Mutations in a minibinder against a Nitrospirota ACR family protein

The binder covers a surface made mostly of loops on an ACR family protein from unclassified Nitrospirota. Much of this surface is a proline-rich stretch with a pair of cysteines and a tyrosine, bordered by polar and charged side chains. The structures and binding effects described here all come from computation, and none has been measured.

Target sequence: MRGPARERLAAGAAVLLLTLSGSAGGDAALDGLPRGRVFVLAPDGTARARFDVWLGLTEASQNRGLMEVRGLAPSKGMLFLYNAAQPRQFWMRNTRIPLDIIFARGERIVRVHRGVPPCPDSVRNCPVYASGEPSDTILEIAGGSAEKLGVREGDRIRWGSVNR

Starting binder, 74 residues: EVEYELTSSRGLNYLAKKYGKKDPKISDLDLSPNSPDFQEAKKIQEEDMEEYAREYEKKFGKPAPKMKIVFYPQ

The two are predicted to dock like this:
Amino acid sequence: MRGPARERLAAGAAVLLLTLSGSAGGDAALDGLPRGRVFVLAPDGTARARFDVWLGLTEASQNRGLMEVRGLAPSKGMLFLYNAAQPRQFWMRNTRIPLDIIFARGERIVRVHRGVPPCPDSVRNCPVYASGEPSDTILEIAGGSAEKLGVREGDRIRWGSVNR
Amino acid sequence: EVEYELTSSRGLNYLAKKYGKKDPKISDLDLSPNSPDFQEAKKIQEEDMEEYAREYEKKFGKPAPKMKIVFYPQ
């Protein structure tokens, strides 16, 4: 379950989505997802980072996100894509490791939450992390990676799908 | 210190429903920082954070990271 399931105010779905997925042996829910590649560039075009990502393109994959993932390589992540930019709110319900949560509108990174801590499944009301500005693209990566790679608000994010 | 969002809290949703509207919205509330509605929502959310901190420490054997409620203007 993703986001504050109790917050059902918006007509659009994209309320709150986040989690970690399975062990190093692979989470079956993630294994079936399409793959992509993300590049992050400084405003001057300097490359900062590259990630291989699962693509969260459906409500089901977006709601599950990275739930129950026990480890995430620094070059791996999940990219959540929505049809419209809206204020977004994510949480860490059932997420086992810290994540950086990076919100973008189009290609522009508008908010970076760094080192966002896990939220145990025994917690009824997990903390929520907002985009601030409308967002249609969210990247989740291993916590601490954005700081190590210099990824920050104002950077550009570009992505494409890849074959398996 | 990790900042997290007030406007999606359980307290805000409770207050929106309290006013009996067909489709209650947080935007219908007076959320100025000095208002009773804002202070009540904040108090409810702080109680939720106490639960978070207890359950985090049970699960991981160490104190939860310090966290700060923020209110993002819309």
């Amino acid at each position: 379950m993703r986001g504050p399931a109790r917050e059902r105010l918006a007509a659009g779905a994209a309320v709150l989505l986040l989690t970690l997925s399975g062990s190093a042996g692979g989470d079956a829910a993630l294994d079936g997802l399409p793959r992509g590649r993300v590049f992050v560039l400084a405003p001057d075009g300097t490359a900062r980072a590259r990630f291989d990502v699962w693509l969260g393109l459906t409500e089901a994959s977006q709601n599950r996100g990275l739930m129950e993932v026990r480890g995430l390589a620094p070059s791996k992540g999940m990219l959540f894509l929505y049809n419209a930019a809206q204020p977004r709110q994510f949480w860490m319900r059932n997420t086992r490791i810290p994540l950086d949560i990076i919100f973008a509108r189009g290609e522009r990174i508008v908010r970076v939450h760094r080192g966002v801590p896990p939220c145990p499944d025994s917690v009824r009301n997990c903390p929520v992390y907002a985009s601030g500005e409308p967002s249609d693209t969210i990247l989740e990566i291993a916590g601490g990676s954005a700081e190590k790679l210099g990824v920050r608000e104002g950077d550009r994010i570009r992505w494409g799908s890849v074959n398996r | 210190e990790v900042e997290y969002e007030l406007t999606s809290s359980r307290g805000l949703n409770y207050l929106a429903k309290k006013y009996g509207k067909k489709d209650p919205k947080i935007s219908d509330l007076d959320l100025s920082p000095n208002s009773p509605d804002f202070q009540e929502a904040k108090k409810i959310q702080e109680e939720d954070m106490e639960e978070y901190a207890r359950e985090y420490e049970k699960k991981f054997g160490k104190p939860a990271p310090k966290m700060k409620i923020v209110f993002y203007p819309q």

Each design is compared with the parent sequence, the best one up to that point, which is initially the starting binder. Mutations always refer to the binder.

Design 1, D48Q/E55D, is predicted to weaken binding greatly. Both positions lie in the second helix, where D48 rests against target N125, and E55 touches target S122 and V123 and hydrogen-bonds to the serine. The mutant cannot be placed reliably on the target. A shorter aspartate might fall short of S122, but the two mutations cannot be judged separately.

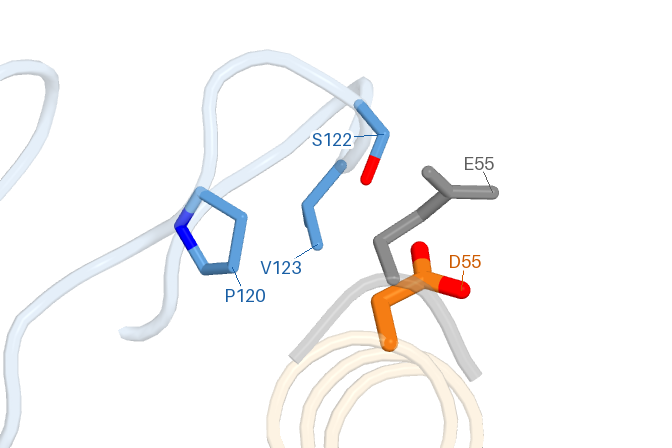
E55D beside target P120, S122 and V123, with the old side chain in gray, the new one in orange and target residues in blue, as in all close-ups. The close-ups each come from a single predicted structure, whose polar contacts are dashed; some don't hold up in repeat predictions, and the text doesn't count them.

With R10M/N13R/E51G, design 2 is expected to be a weaker binder. In the parent, R10 and N13 of the first helix only graze target N125 and R6, respectively, while E51 forms a salt bridge with target R124. Glycine gives up that charge and tends to loosen a helix. Either could matter, though the new binding mode is uncertain.

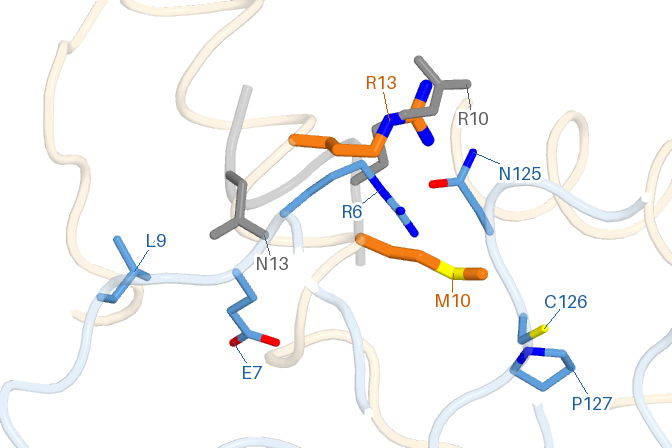
N13R and R10M, overlaid on the parent's pose, near target R6, N125, C126 and P127.

The modelled interaction gets weaker with V2N/M49F, design 3. Binder V2, near the N terminus, lies against target P117, and M49 in the second helix lies against target P127. Asparagine is more polar than valine and phenylalanine stiffer than methionine, so either may fit its proline less well. No dependable complex emerges to distinguish them.

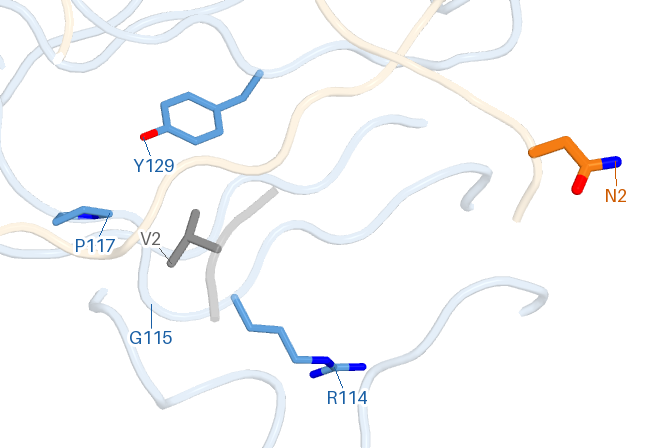
V2N, overlaid on the parent's pose, near target R114, G115, P117 and Y129.

Design 4 carries E5W/S8Y/E55Q and is predicted to weaken binding. In the first strand, E5 makes a backbone hydrogen bond with target V128 and touches target A130; W5 loses both and meets target Y129 instead. Y8 trades the serine's hydrogen bond to target Q89 for contact with target R6, while Q55 keeps the bond to target S122. The lost strand pairing is a plausible cause.

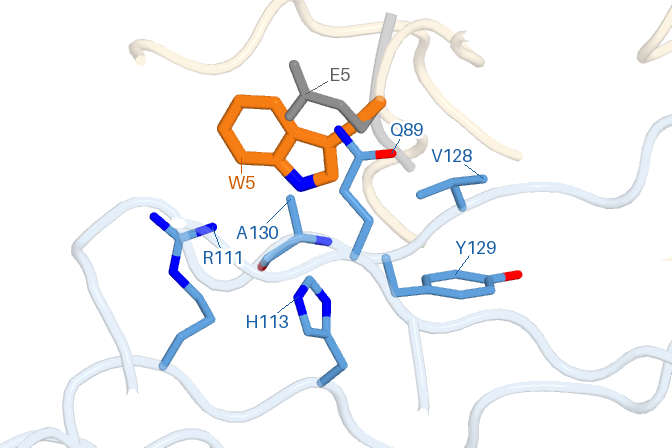
E5W among target Q89, R111, H113, V128, Y129 and A130.

Y4G/I26L/E51D/E55N makes design 5 a weaker binder in the prediction. Glycine removes the first-strand ring that covers target P127 and Y129, and the mutations at 51 and 55 shorten the side chains that reach target R124 and S122. Binder I26, in a loop, has no persistent target contact. With the mutant's position unresolved, several explanations remain open.

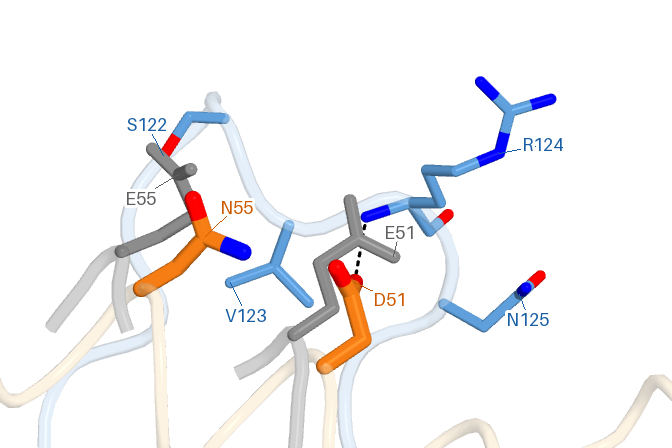
E55N and E51D near target S122, V123, R124 and N125.

For design 6, R10L/E51F/Y52L/K59G, the modelled interaction gets much weaker. Binder Y52, in the second helix, hydrogen-bonds to the backbone of target P118 and nestles against C119, V123 and P127. Leucine has neither its hydroxyl nor its broad face. The E51 salt bridge and the K59 side chain over target P120 are removed too, and the model finds no trustworthy arrangement.

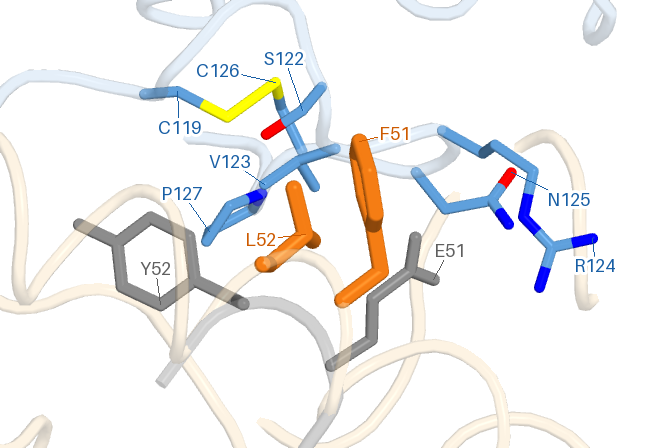
Y52L and E51F, overlaid on the parent's pose, near target C119 and S122 to P127.

Design 7, the single mutation M67Q, is predicted to weaken binding. This loop methionine touches target P117, P127 and Y129. Glutamine keeps P117 and hydrogen-bonds to Y129 but leaves P127. The binder shifts, so that T7 gains a backbone bond with target V128 while V2 and Y4 lose their contacts with the target prolines and tyrosine. Here the new hydrogen bonds apparently do not repay the lost nonpolar contact.

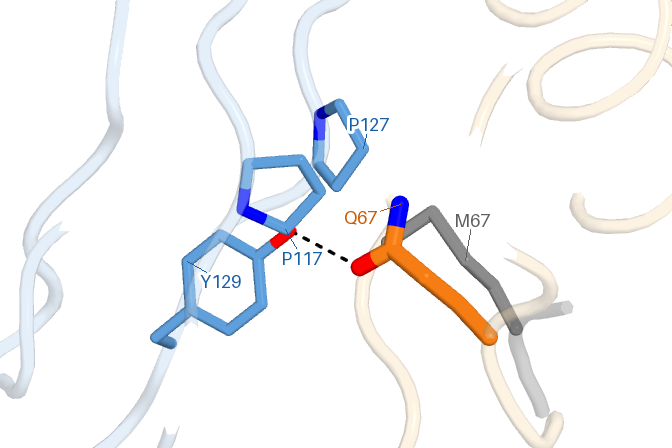
M67Q beside target P117, P127 and Y129.

Design 8, E5Y/K59I/Y72F, is expected to be a far weaker binder. It puts a large ring at the strand position paired with target V128, removes a positive charge near target R96, and takes the hydroxyl from Y72, which leans on target R111 from the second strand. Any relief of repulsion is evidently not enough, and the complex is too uncertain to show why.

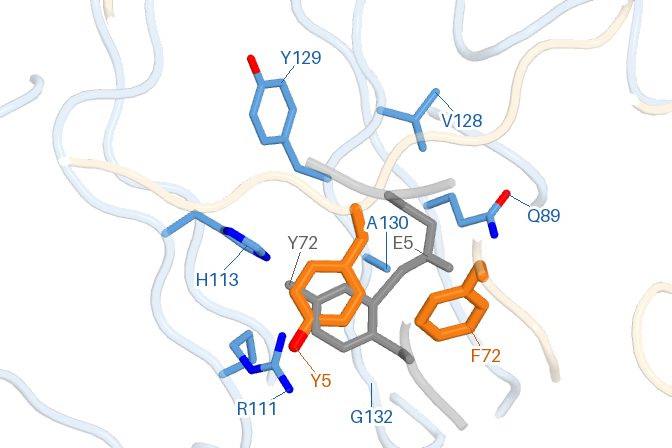
E5Y and Y72F, overlaid on the parent's pose, near target Q89, R111, V128, A130 and G132.

A much weaker interaction is also modelled for design 9, E3L/E5Q/S8Y/Y52M. Binder E3 only brushes target H113 and Y129, but the other mutations alter residues that hydrogen-bond to target V128, Q89 and P118. Methionine cannot reproduce the bond from the Y52 hydroxyl. That loss may contribute, although no reliable structure is available to check.

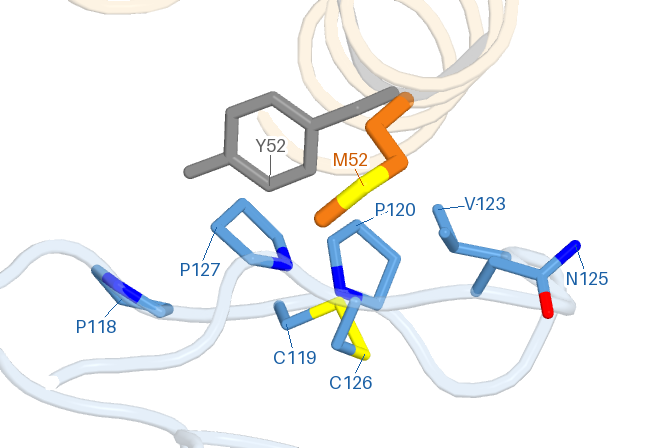
Y52M, overlaid on the parent's pose, near target P118, C119, P120, V123 and P127.

On its own, E3Y in design 10 is predicted to weaken binding. The glutamate's marginal contact with target H113 and Y129 gives way to a tyrosine with no lasting partner, and binder Y52 loses touch with target V123. These small changes do not clearly explain the result.

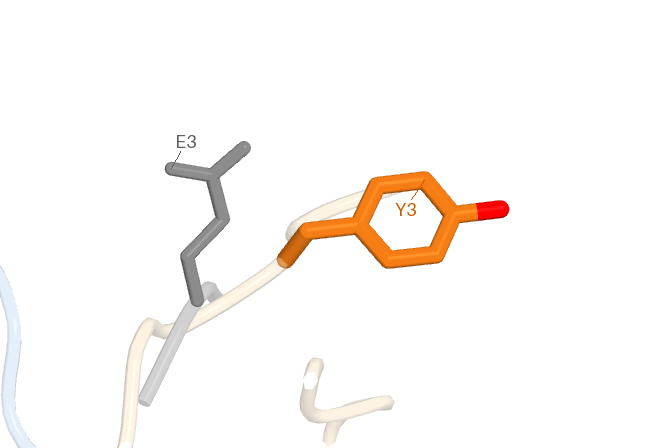
E3Y, with the parent overlaid on the new pose and no target residue close enough to be drawn.

With Y56V, design 11, the modelled interaction gets far weaker. Y56 in the second helix makes only light contact with target P117, P118 and P120, yet without it the binder has no well-defined position. The ring may complete an aromatic surface with binder Y52 and F60 or support the fold, and valine is both smaller and less suited to a helix.

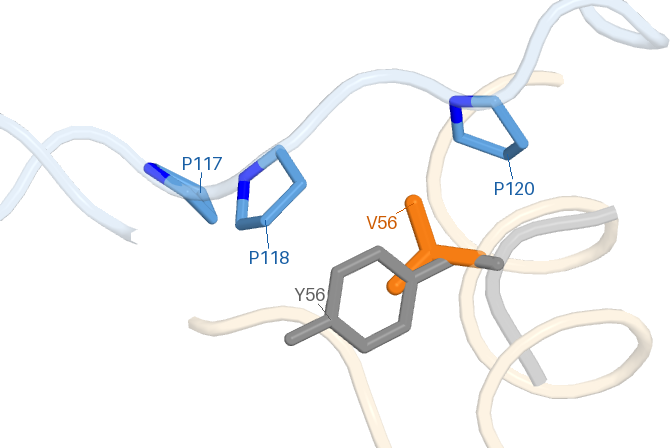
Y56V beside target P117, P118 and P120.

Design 12 combines E5W/Y52V/Y72E and is expected to be a much weaker binder. Valine cannot span the Y52 site between target P118 and P127, tryptophan adds bulk beside target V128, and glutamate replaces the ring against target R111. The docking is unsettled, so nothing shows whether E72 could pair with that arginine.

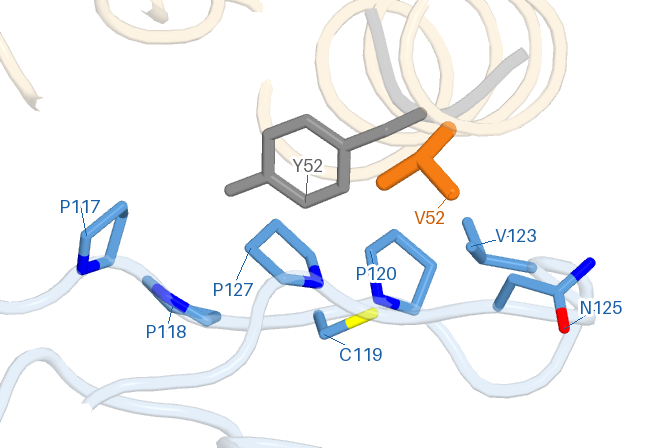
Y52V, overlaid on the parent's pose, near target P117 to P120, V123, N125 and P127.

E51D/Y56F/Q74F, design 13, is predicted to weaken binding. It shortens the acid paired with target R124, removes the Y56 hydroxyl near the target prolines, and adds a ring at the C terminus, which has no regular target contact in the parent. Keeping the charge at 51 and the ring at 56 does not secure a clear binding mode, and the responsible mutation is unknown.

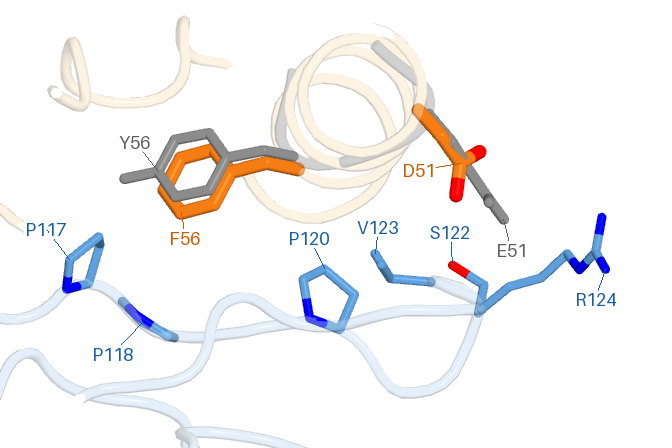
E51D and Y56F near target P117, P118, P120, S122, V123 and R124.

In design 14, E5A/K18A/K59E, the modelled interaction gets stronger. A5 gives up contact with target A130 but keeps the backbone bond to V128, which needs no long side chain. At the end of the second helix, K59 sits near the like charge of target R96, whereas E59 forms a salt bridge with it and still touches P120. The binder shifts, bringing E55 onto target P120 as well; position 18 has no steady contact in either form. The charge reversal is an attractive explanation but is not isolated. This design becomes the parent sequence.

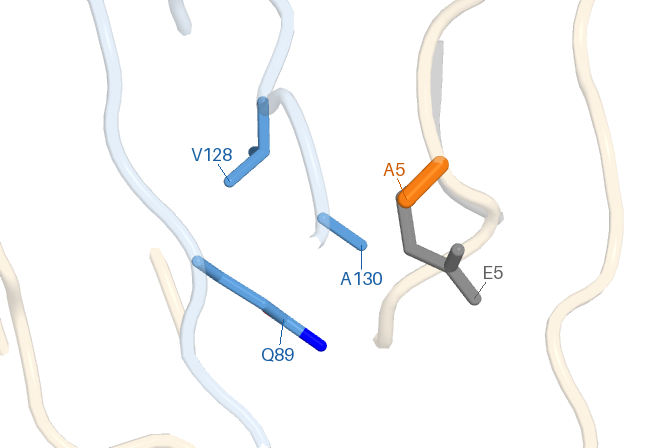
E5A beside target Q89, V128 and A130.

Design 15 adds I69L and is predicted to strengthen binding greatly. Neither residue at this second-strand position holds a contact with the target. Elsewhere, binder A5 settles against target V128, and binder L15 against target W91 and V128. The effect therefore seems indirect, perhaps a change in internal packing that presents the first strand and helix better. I69L is carried forward.

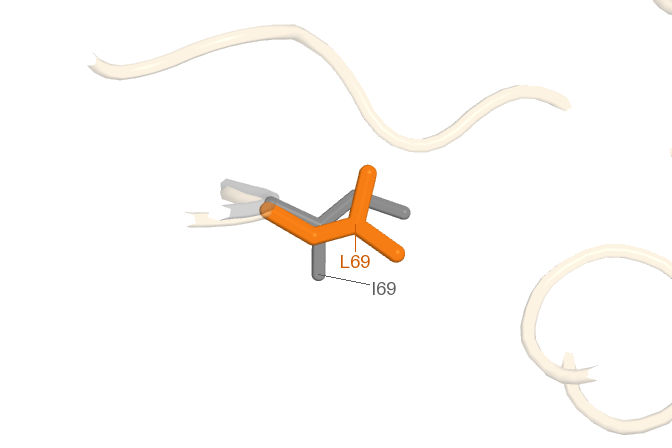
I69L, with no target residue close enough to be drawn.

Design 16, M67Q on this new parent, is expected to be a weaker binder. Glutamine touches target P117 and Y129 and hydrogen-bonds to the tyrosine, but again loses P127. Binder V2 gains target V116, while binder A18 and K22 lose the contacts they make with target W91 in this parent, including a backbone bond from K22. The polar side chain again seems an unfavorable trade by itself.

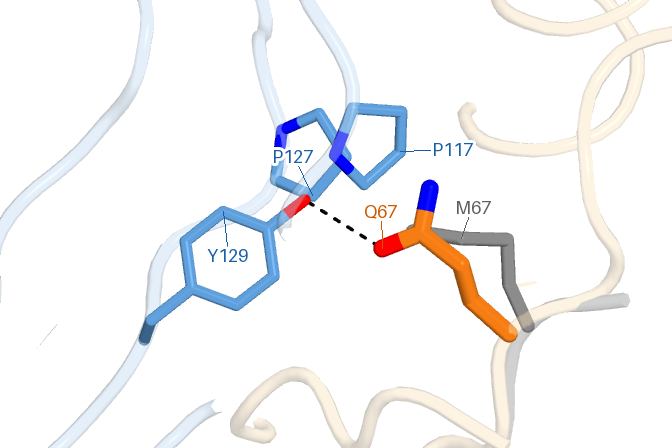
M67Q next to target P117, P127 and Y129.

S8A/L12R/D23N/M67Q, design 17, is predicted to strengthen binding. Positions 8 and 12 have no stable target contact before or after. In a loop, D23 hydrogen-bonds to target Y82, pairs with R88 and touches F90, whereas N23 does none of this. Q67 makes the same contacts as in design 16. The binder moves, with L15 and A18 leaving target W91 and L15 also leaving V128. In exchange, binder E3 gains a salt bridge with target R111, R10 a hydrogen bond to target N125, and V2 a contact with target V116. Since M67Q alone is unfavorable on the same parent, the gain appears to depend on one or more of its companions. All four mutations enter the parent sequence.

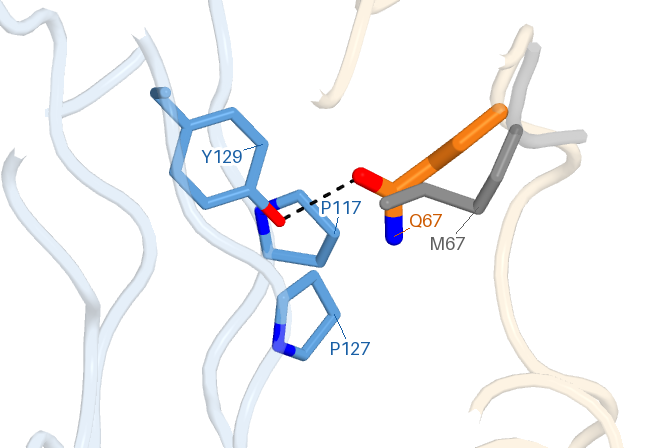
M67Q with target P117, P127 and Y129.

The modelled interaction gets stronger with S9E/P24L, design 18. Position 9 in the first helix only skims target Q89 as either residue, position 24 in a loop stays without a regular partner, and binder Y72 loses a hydrogen bond to target R111. The contacts do not account for the gain. Both mutations are kept.

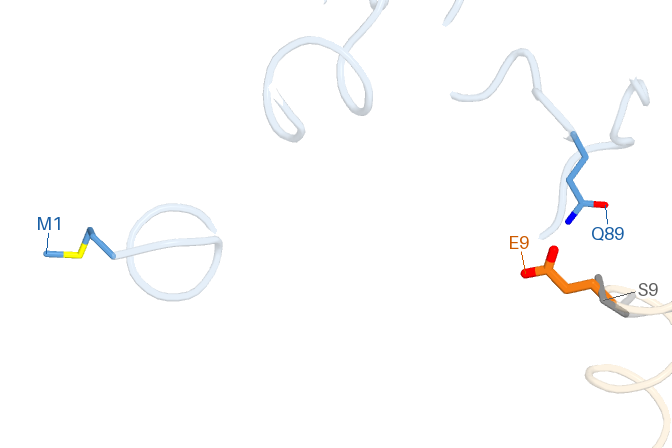
S9E near target M1 and Q89.

Design 19, Y52R/E55P/E59L, is expected to be a far weaker binder. Arginine replaces the ring set against target C119, P120 and P127. Proline removes the side chain bonded to target S122 and probably distorts the second helix. Leucine removes a like charge near target D121, but also the hydrogen bond from E59 to that residue's backbone. The model cannot seat the mutant with confidence.

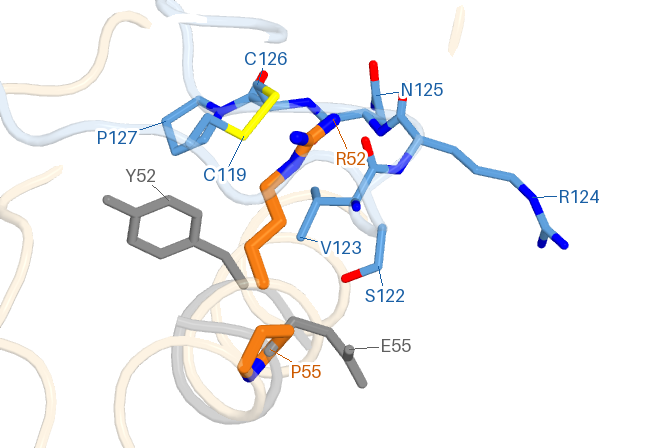
Y52R and E55P, overlaid on the parent's pose, near target C119 and S122 to P127.

The best overall is design 18, which carries E5A/S8A/S9E/L12R/K18A/D23N/P24L/K59E/M67Q/I69L. It has a confidently modelled interface and is predicted to bind far more strongly than the starting binder.

Final sequence: EVEYALTAERGRNYLAKAYGKKNLKISDLDLSPNSPDFQEAKKIQEEDMEEYAREYEKEFGKPAPKQKLVFYPQ

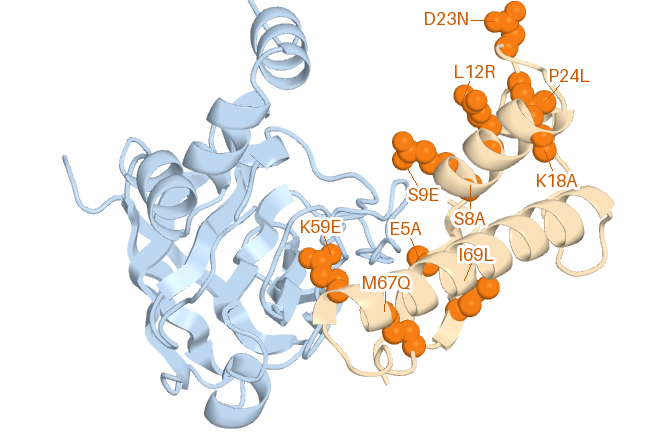
The final complex, with the target in pale blue, the binder in pale orange and side chains that differ from the start as orange spheres.

The predictions favor a binder that covers target P117 to Y129 with aromatic and other nonpolar side chains. Binder Y52, Y56 and F60 lie over target P118 and P120, with Y52 also bonding to the P118 backbone and reaching C119 and P127. Binder V2, Y4, M49 and P65 complete the cover of target P117, P127 and Y129. Every design that replaces Y52 or Y56 ranks below its parent, though only Y56V is tested alone.

Around this core, the predictions favor a first strand paired with target V128, where alanine suffices at position 5, and polar side chains at the rim. Binder E3 pairs with target R111, T7 bonds to target Q89, R10, Y14 and D48 bond to target N125, and E55 bonds to target S122. Glutamate at 59 is part of a favored combination, though its partner changes from target R96 to the D121 backbone. Leucine is preferred to isoleucine at 69 despite having no steady target contact.

The predictions disfavor valine at 56, tyrosine at 3, and glutamine at 67 as a lone mutation. With less certainty, because they occur only in combinations, they also argue against large rings at 5, losing the tyrosine at 4 or 52, and replacing the glutamates at 51 and 55.